User: The target is xanthine phosphoribosyltransferase from a Bacillota bacterium.

Target sequence: MEILKKAILEKGIVVDEHTLKVDSFLNHQIDTALISSMARELVRRFSGYPANRILTIESSGIPLAFMMGYFLRIPVVFAKKTKPSTLSGQTYSAESYSFTRKKHYSMIVSQEFLPPGEDVLIADDFLAGGGAVTALMDLIRQAGSRVTGVAIAVEKGFQGGGDMLRHSGIPLESLAVISSLNNGIIQFRD

Starting minibinder: GKEELKKEIEDAIEIAKFLIRMIIKHLKEAKGDEEAALIAKLRFKQLVIHLKKKIPELAKKIAQ

The two are predicted to dock like this:
């Protein structure tokens, strides 16, 4: 998606060979026009696939998932990283690992909001190694529902998660695929 | 130096241990559950990617 690639080139900050900051338009300050356009494009790419619900994880993926749900007229659910004191009833739980925090964490969702027999679309802002997506797929499996596919704004192609999902036959749409962040230079995959 | 390298090795081991534990968990669940088998396969692929990156990096630093 050319508009997203342009925003990344103009406003993205390469921190190191593994890390791109998009705080000014995606992850902290939200460019609502850009998010709306990104969500519309992802919805268009999945128009041939059934979707009853969108599943994401808190926090930065929620704006994209919200706008996709708005266009599809379906609910959006986000998994939480800790069980809040206000959460009642039965939950599904799946584990993931945080490289930043150097520890595993749980993704938690109320069973009430992830019912069985549905087609669930996964949405997130970044795809790196695929650990978070795999955990979200595990939540959908526990619920007895099906994964429609995975909708991603920015894929770090050099971290292997996108290729892993494609080679496993899981539908994946990434609006921007970064092939390299070496030497402060952002390179996209065609 | 040596302390930084030790920490990098420990971090790489911790990630691998997590992925192995997840593979074993989902393989146990995979009897009659094709989706659990898929998740185990995805975790295994994640482990392979992790090791293919980290082993050469750490081997170079150990040889220095």
């Amino acid at each position: 998606m050319e508009i997203l690639k342009k925003a990344i080139l103009e406003k993205g900050i390469v921190v190191d060979e593994h890390t791109l900051k998009v705080d000014s338009f995606l992850n902290h300050q939200i460019d609502t026009a850009l998010i709306s356009s990104m969500a519309r494009e992802l919805v268009r790419r999945f128009s041939g696939y059934p979707a009853n619900r969108i599943l994401t994880i808190e926090s930065s993926g929620i704006p994209l998932a919200f706008m996709m749900g708005y266009f599809l007229r379906i609910p959006v659910v986000f998994a939480k990283k800790t069980k809040p004191s206000t959460l009642s009833g039965q939950t599904y739980s799946a584990e993931s690992y945080s490289f930043t925090r150097k520890k595993h964490y749980s993704m938690i969702v109320s069973q009430e909001f992830l019912p069985p027999g549905e087609d669930v679309l996964i949405a997130d802002d970044f795809l790196a190694g695929g650990g978070a997506v795999t955990a979200l797929m595990d939540l959908i499996r526990q619920a007895g529902s099906r994964v429609t596919g995975v909708a991603i704004a920015v894929e770090k192609g050099f971290q292997g998660g996108g290729d892993m999902l494609r080679h496993s036959g899981i539908p994946l749409e990434s609006l921007a695929v970064i092939s390299s962040l070496n030497n402060g230079i952002i390179q996209f995959r065609d | 130096g040596k302390e930084e390298l030790k920490k990098e090795i420990e971090d790489a081991i911790e990630i691998a241990k997590f992925l192995i534990r997840m593979i074993i968990k989902h393989l146990k669940e995979a009897k009659g559950d094709e989706e659990a088998a898929l998740i185990a396969k995805l975790r295994f692929k994640q482990l392979v990617i992790h090791l293919k990156k980290k082993i050469p990096e750490l081997a170079k630093k150990i040889a220095q």

Reply: All structures and binding effects discussed here are computational predictions, not measurements.

User: What is the net effect of R21H/E35W on the starting binder?

Reply: A large predicted loss in binding. Trp35 spreads from the target's Arg141 onto Met137 and Val147, but His21 gives up the salt bridge that Arg21 makes with target Glu95. The shorter, mostly neutral histidine may cost more than the new packing returns. The starting design remains the template, the best design so far.

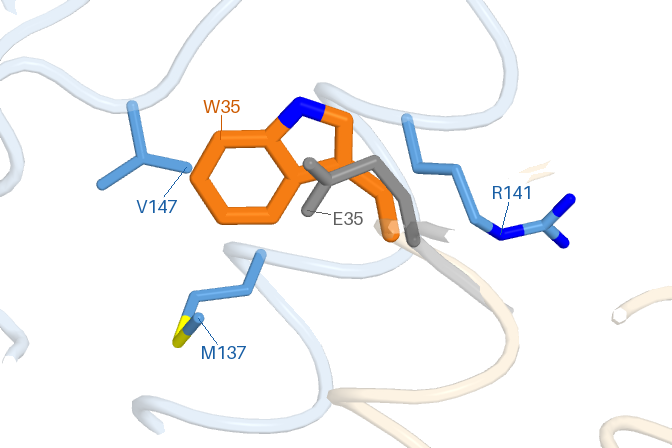
E35W beside target Met137, Arg141 and Val147, with the old side chain gray, the new one orange and target residues blue. These views use one predicted model apiece and draw its polar contacts as dashes; only those that persist from model to model count as bonds in the text.

User: Does L42T/I49D make a better or a worse binder?

Reply: A much worse one, by prediction, with no reliable placement on the target. In the template's second helix, Leu42 rests against target Thr134, Met137, Met164 and Ile170, and Ile49 against Gly160. A small polar group and a charge plausibly suit this largely hydrophobic surface poorly.

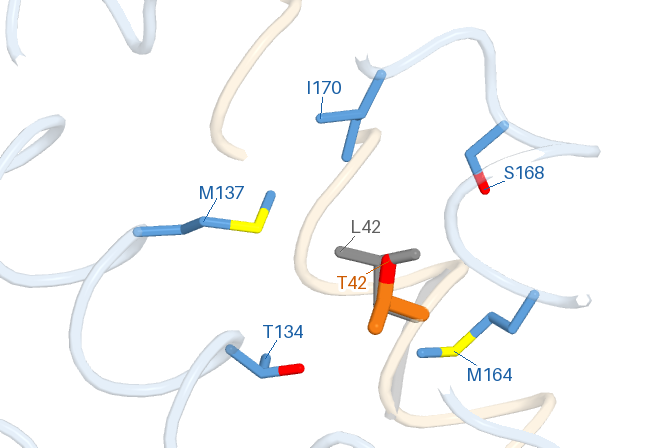
L42T with target Thr134, Met137, Met164 and Ile170.

User: What happens to binding with R21Y/I39V?

Reply: It probably deteriorates sharply, and the modelled complex is too uncertain to show new contacts. Tyrosine lacks the charge that pairs Arg21 with target Glu95, while valine shortens a side chain lying against target Thr134, Met137 and Asp138. Either could matter.

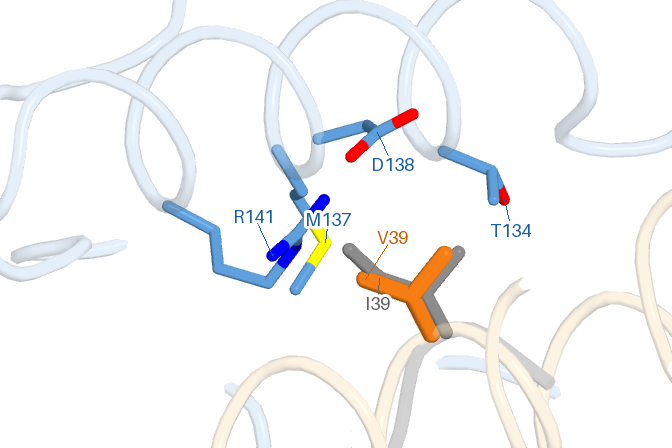
I39V with target Thr134, Met137 and Asp138.

User: Does the binder attach better after L42N/I49H?

Reply: No, it is predicted to attach far less well, with no dependable binding mode. The binder's Leu42 and Ile49 again give way to polar residues, which suggests that at least one of these sites needs nonpolar packing.

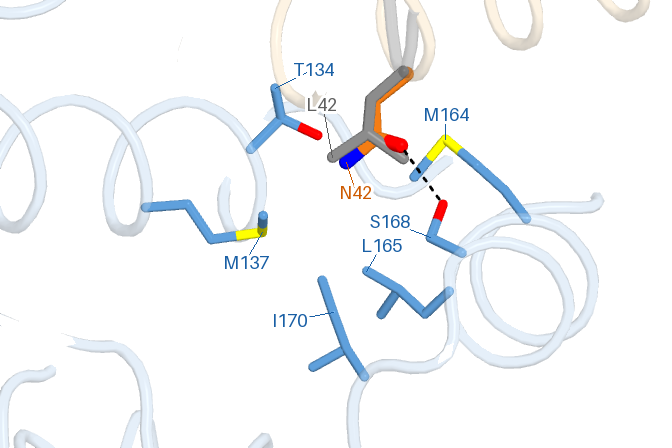
L42N with target Thr134, Met137, Met164 and Ile170.

User: Will the target be bound less tightly after M22K/I39L/L42I/I49F?

Reply: Yes, less tightly in the prediction. Lys22 adds a salt bridge to target Glu95, and Phe49 extends onto Gln159 and Met164. However, Leu39 and Ile42 both leave target Thr134, Ile42 also leaves Met164 and Ile170, and the binder's His26 loses its hydrogen bond to Asp138. Leucine and isoleucine branch at different carbons, so shape may matter as well as hydrophobicity. The template stays.

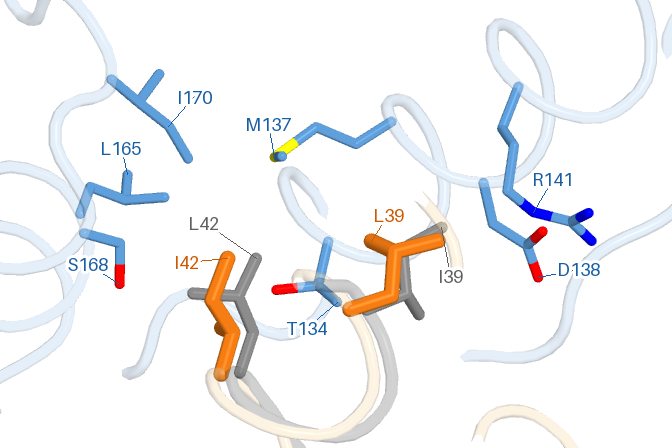
L42I and I39L with target Thr134, Met137, Asp138 and Ile170.

User: Does E29L/I49F do anything to binding?

Reply: Yes, it is predicted to strengthen it. Where Ile49 meets only target Gly160, the broad Phe49 ring also covers Gln159 and Met164. The binder's Leu38 gains packing against Met137 and Ile170, and Leu42 against Leu165. Leu29 gives up a salt bridge and only grazes target Arg141. Wider nonpolar coverage is a plausible cause, though neither substitution is tested alone. This becomes the template.

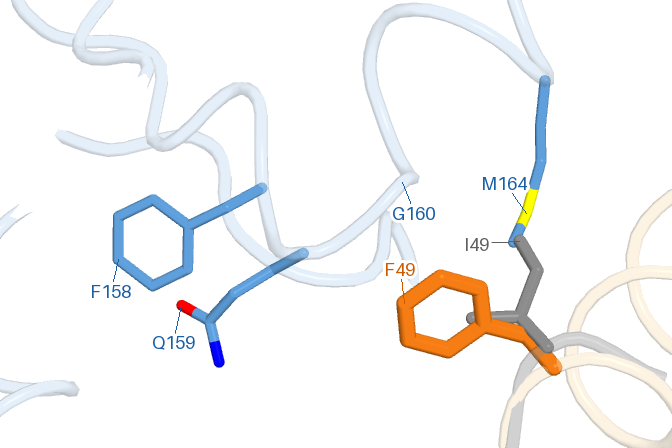
I49F with target Gln159, Gly160 and Met164.

User: What is the net effect of adding D11E/R21E/L42D/R43I?

Reply: A large predicted loss, with no trustworthy arrangement of the chains. If the binder stayed in place, Glu21 would face the like charge of target Glu95, and Asp42 would bury a charge among Met137, Met164 and Leu165. Ile43 cannot make Arg43's side-chain hydrogen bond to the Glu95 backbone. Glu11, replacing a residue that touches target Lys102, looks milder.

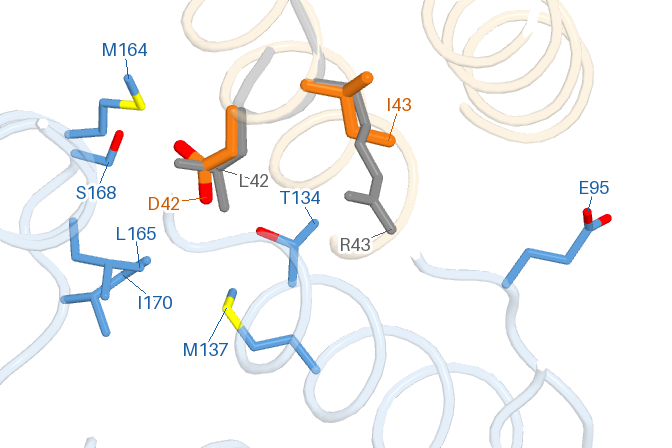
L42D and R43I, with the variant laid onto the earlier design's pose, near target Glu95, Met137, Met164 and Leu165.

User: Is the binder better or worse with R21Q/H26F/I39W/F49Y?

Reply: Far worse, according to the prediction, which leaves its position unresolved. Gln21 cannot form the salt bridge to target Glu95, nor Phe26 the hydrogen bond to Asp138. Trp39 may be too bulky beside target Asp138 and Arg141, and Tyr49 adds a hydroxyl to the ring near Gly160. Their effects cannot be separated.

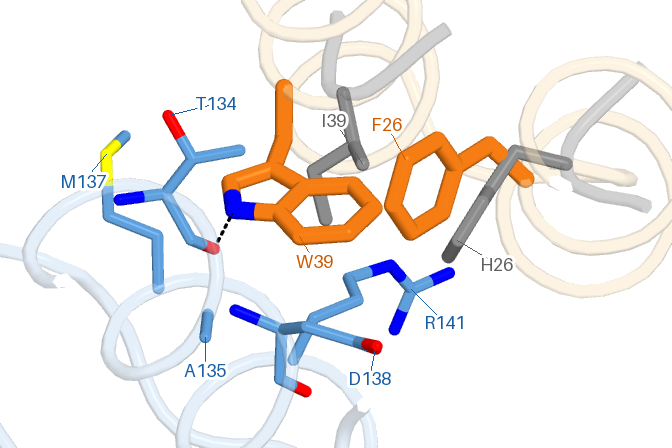
I39W and H26F with target Met137, Asp138 and Arg141.

User: What happens when the binder carries I39M/K54R?

Reply: Binding probably deteriorates a great deal. Binder position 54 has no stable target contact with either side chain. Met39 lies against target Met137 and Asp138 instead of Asp138 and Arg141, while the binder's His26 loses its hydrogen bond to Asp138 and Leu38 leaves Met137. Flexible methionine may support its neighbors less well than isoleucine, though an indirect effect of Arg54 remains possible.

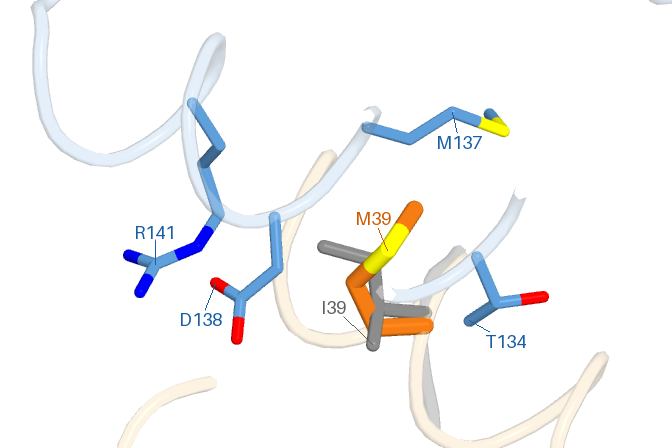
I39M with target Met137, Asp138 and Arg141.

User: Does it attach better after L42I/R43N?

Reply: No, it is expected to attach less well. Ile42 loses target Met164 and Leu165 and touches Ser168 instead. Asn43 drops the hydrogen bond to the target's Glu95 backbone and scarcely reaches Thr134. A new salt bridge from binder Lys25 to Asp138 apparently cannot offset the thinner central packing. The template is unchanged.

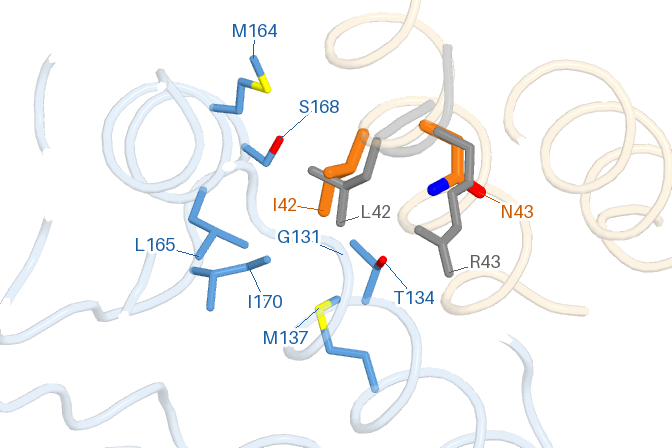
L42I and R43N with target Thr134, Met137, Met164 and Leu165.

User: Will the target be held less tightly after L19Y/M22K/E35Q/R43Y?

Reply: No, more tightly, by prediction. Lys22 keeps methionine's packing against target Glu95 and adds a salt bridge. Gln35 stays against Arg141 and gains a hydrogen bond to the target's Ser145 backbone. Tyr43 loses arginine's hydrogen bond but still packs against Thr134, and Tyr19, like leucine, only brushes target Phe99. The new polar links may help, but the gain belongs to the whole set, which is carried forward as the template.

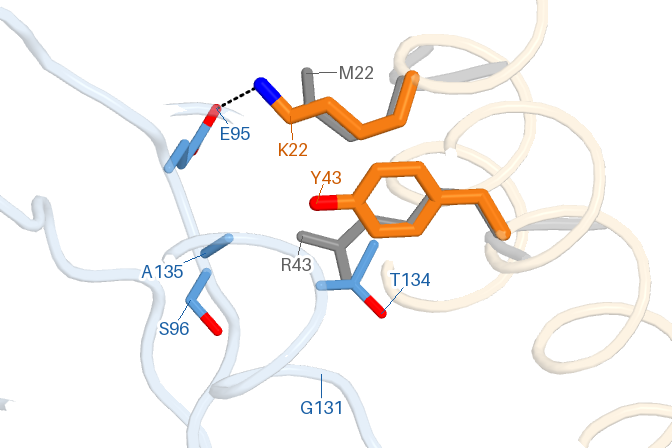
R43Y and M22K with target Glu95 and Thr134.

User: Does A36E/L38Y/I39E/K53L affect binding at all?

Reply: Yes, it is predicted to weaken it greatly, and no credible complex emerges. Glu39 would put a negative charge beside target Asp138, and Tyr38 may crowd the spot where leucine meets Met137 and Ile170. The binder's Ala36 and Lys53 make only marginal contact, so their replacement seems less likely to be responsible.

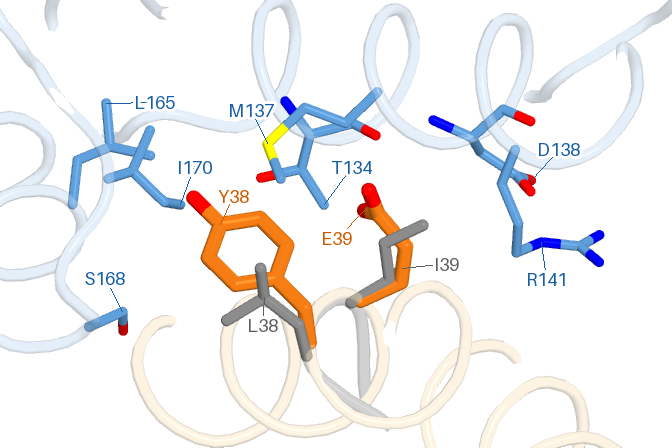
I39E and L38Y, with the variant laid onto the earlier design's pose, near target Met137, Asp138 and Ile170.

User: What is the net effect of H26W/L42T/K45M/F49L?

Reply: A large net loss in predicted binding. Trp26 keeps the hydrogen bond to target Asp138, but Thr42 loses Met137 and Leu165, and Met45 loses lysine's hydrogen bond to Ser168. Leu49 touches target Gly129 in place of Gln159, Gly160 and Met164. The second helix seems to lose much of its grip.

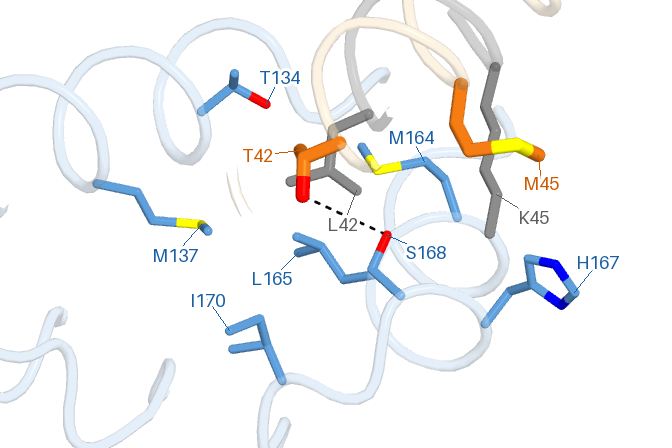
L42T and K45M with target Met137, Met164, Leu165 and Ser168.

User: Does F18S/A36D give a better or a worse binder?

Reply: A much worse predicted binder. In the first helix, Phe18 lies across the target's strand residues Glu95, Ser96, Tyr97 and His104, whereas Ser18 hardly reaches Glu95. The binder's Lys22 also loses its salt bridge to Glu95. Asp36 gains one with target Arg141, which apparently cannot make up for the missing ring.

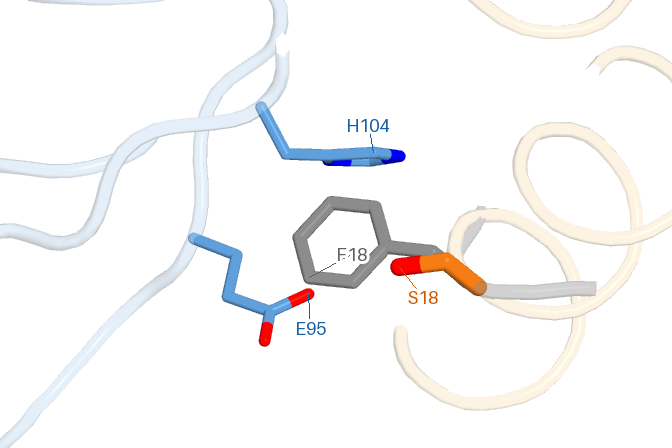
F18S, with the old binder laid onto the new pose, near target Glu95 and His104.

User: What happens to binding with K22M/H26F/L38Q/F49H?

Reply: It probably stays about level. Met22 loses the salt bridge to target Glu95, and Phe26 touches Asp138 without a hydrogen bond. In exchange, Gln38 keeps leucine's packing and hydrogen bonds to the target's Ser168 backbone, while His49 stays against Met164 and bonds to the Gln159 backbone. Gains and losses may cancel, and the template is kept.

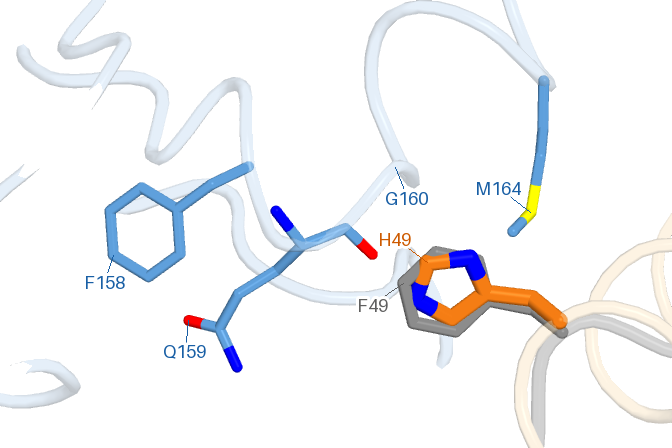
F49H with target Gln159, Gly160 and Met164.

User: Does the binder attach better after F18Q/Y19W/L42I/K53R?

Reply: No, far less well in the model. Of phenylalanine's target partners, Gln18 retains only His104, and Ile42 again loses Met164 and Leu165. Trp19 settles against target Phe99 and Arg53 hydrogen bonds to the Phe158 backbone, but these peripheral gains seem too small to offset losses on both helices.

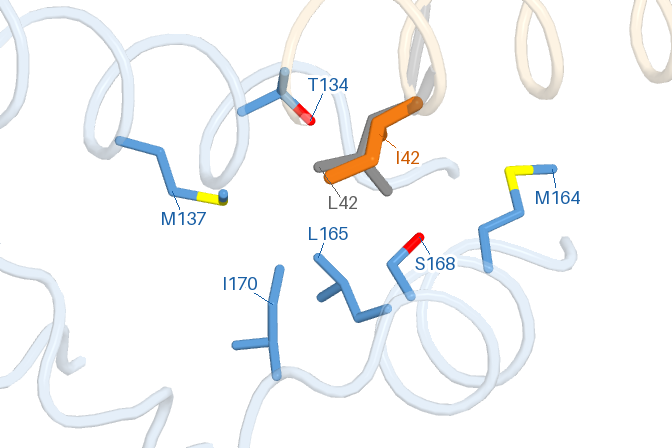
L42I with target Met137, Met164, Leu165 and Ser168.

User: Will the target be bound less tightly after I15E/H26R/K45H/F49W?

Reply: Yes, much less tightly by prediction, and the binder's placement is uncertain. Glu15 puts a charge where isoleucine meets target Tyr97 and Phe99. Arg26 and His45 may disturb hydrogen bonds to target Asp138 and Ser168, and Trp49 may be too large beside Gly160. No single cause can be picked out.

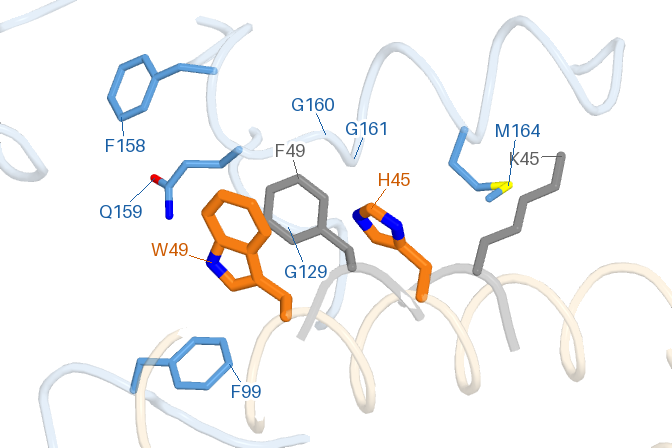
F49W and K45H with target Gln159, Gly160 and Met164.

User: Which design is best overall, and what does this target want?

Reply: The best is the template from round 11, carrying L19Y/M22K/E29L/E35Q/R43Y/I49F. It is predicted to bind far better than the start, with a confidently modelled interface.

Final sequence: GKEELKKEIEDAIEIAKFYIRKIIKHLKLAKGDEQAALIAKLYFKQLVFHLKKKIPELAKKIAQ

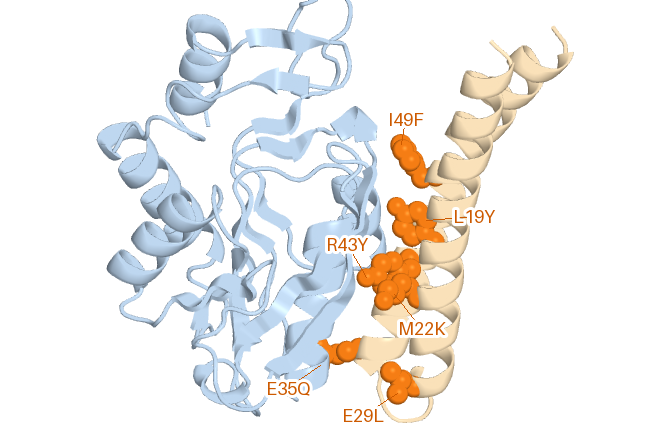
The final complex, with the target pale blue, the binder pale orange and side chains that differ from the start as orange spheres.

The predictions favor a hydrophobic center on the binder's second helix: Leu42 against target Thr134, Met137, Met164 and Leu165, and Ile39 against Met137, Asp138 and Arg141. Every variant replacing either fares worse, even with similar side chains, though always alongside other substitutions. Position 49 suits a moderately sized ring against target Gln159 and Met164, with phenylalanine retained and histidine tolerated in one combination.

On the first helix, they favor aromatic Phe18 and nonpolar Ile15 against the target's surface around Tyr97, and positive charge facing Glu95. Arg21 is absent only from much poorer designs, while Lys22 appears more negotiable. Around the edges, the binder's His26, Gln35, Lys45 and Gln46 hydrogen bond to target Asp138, Ser145, Ser168 and Thr134 respectively, and its Asp33 pairs with Arg141.

The predictions argue against polar or differently branched residues at binder position 42, reshaping Ile39, removing the Phe18 ring, and placing acids opposite target Glu95 or Asp138. They favor adding edge contacts while keeping the central packing intact.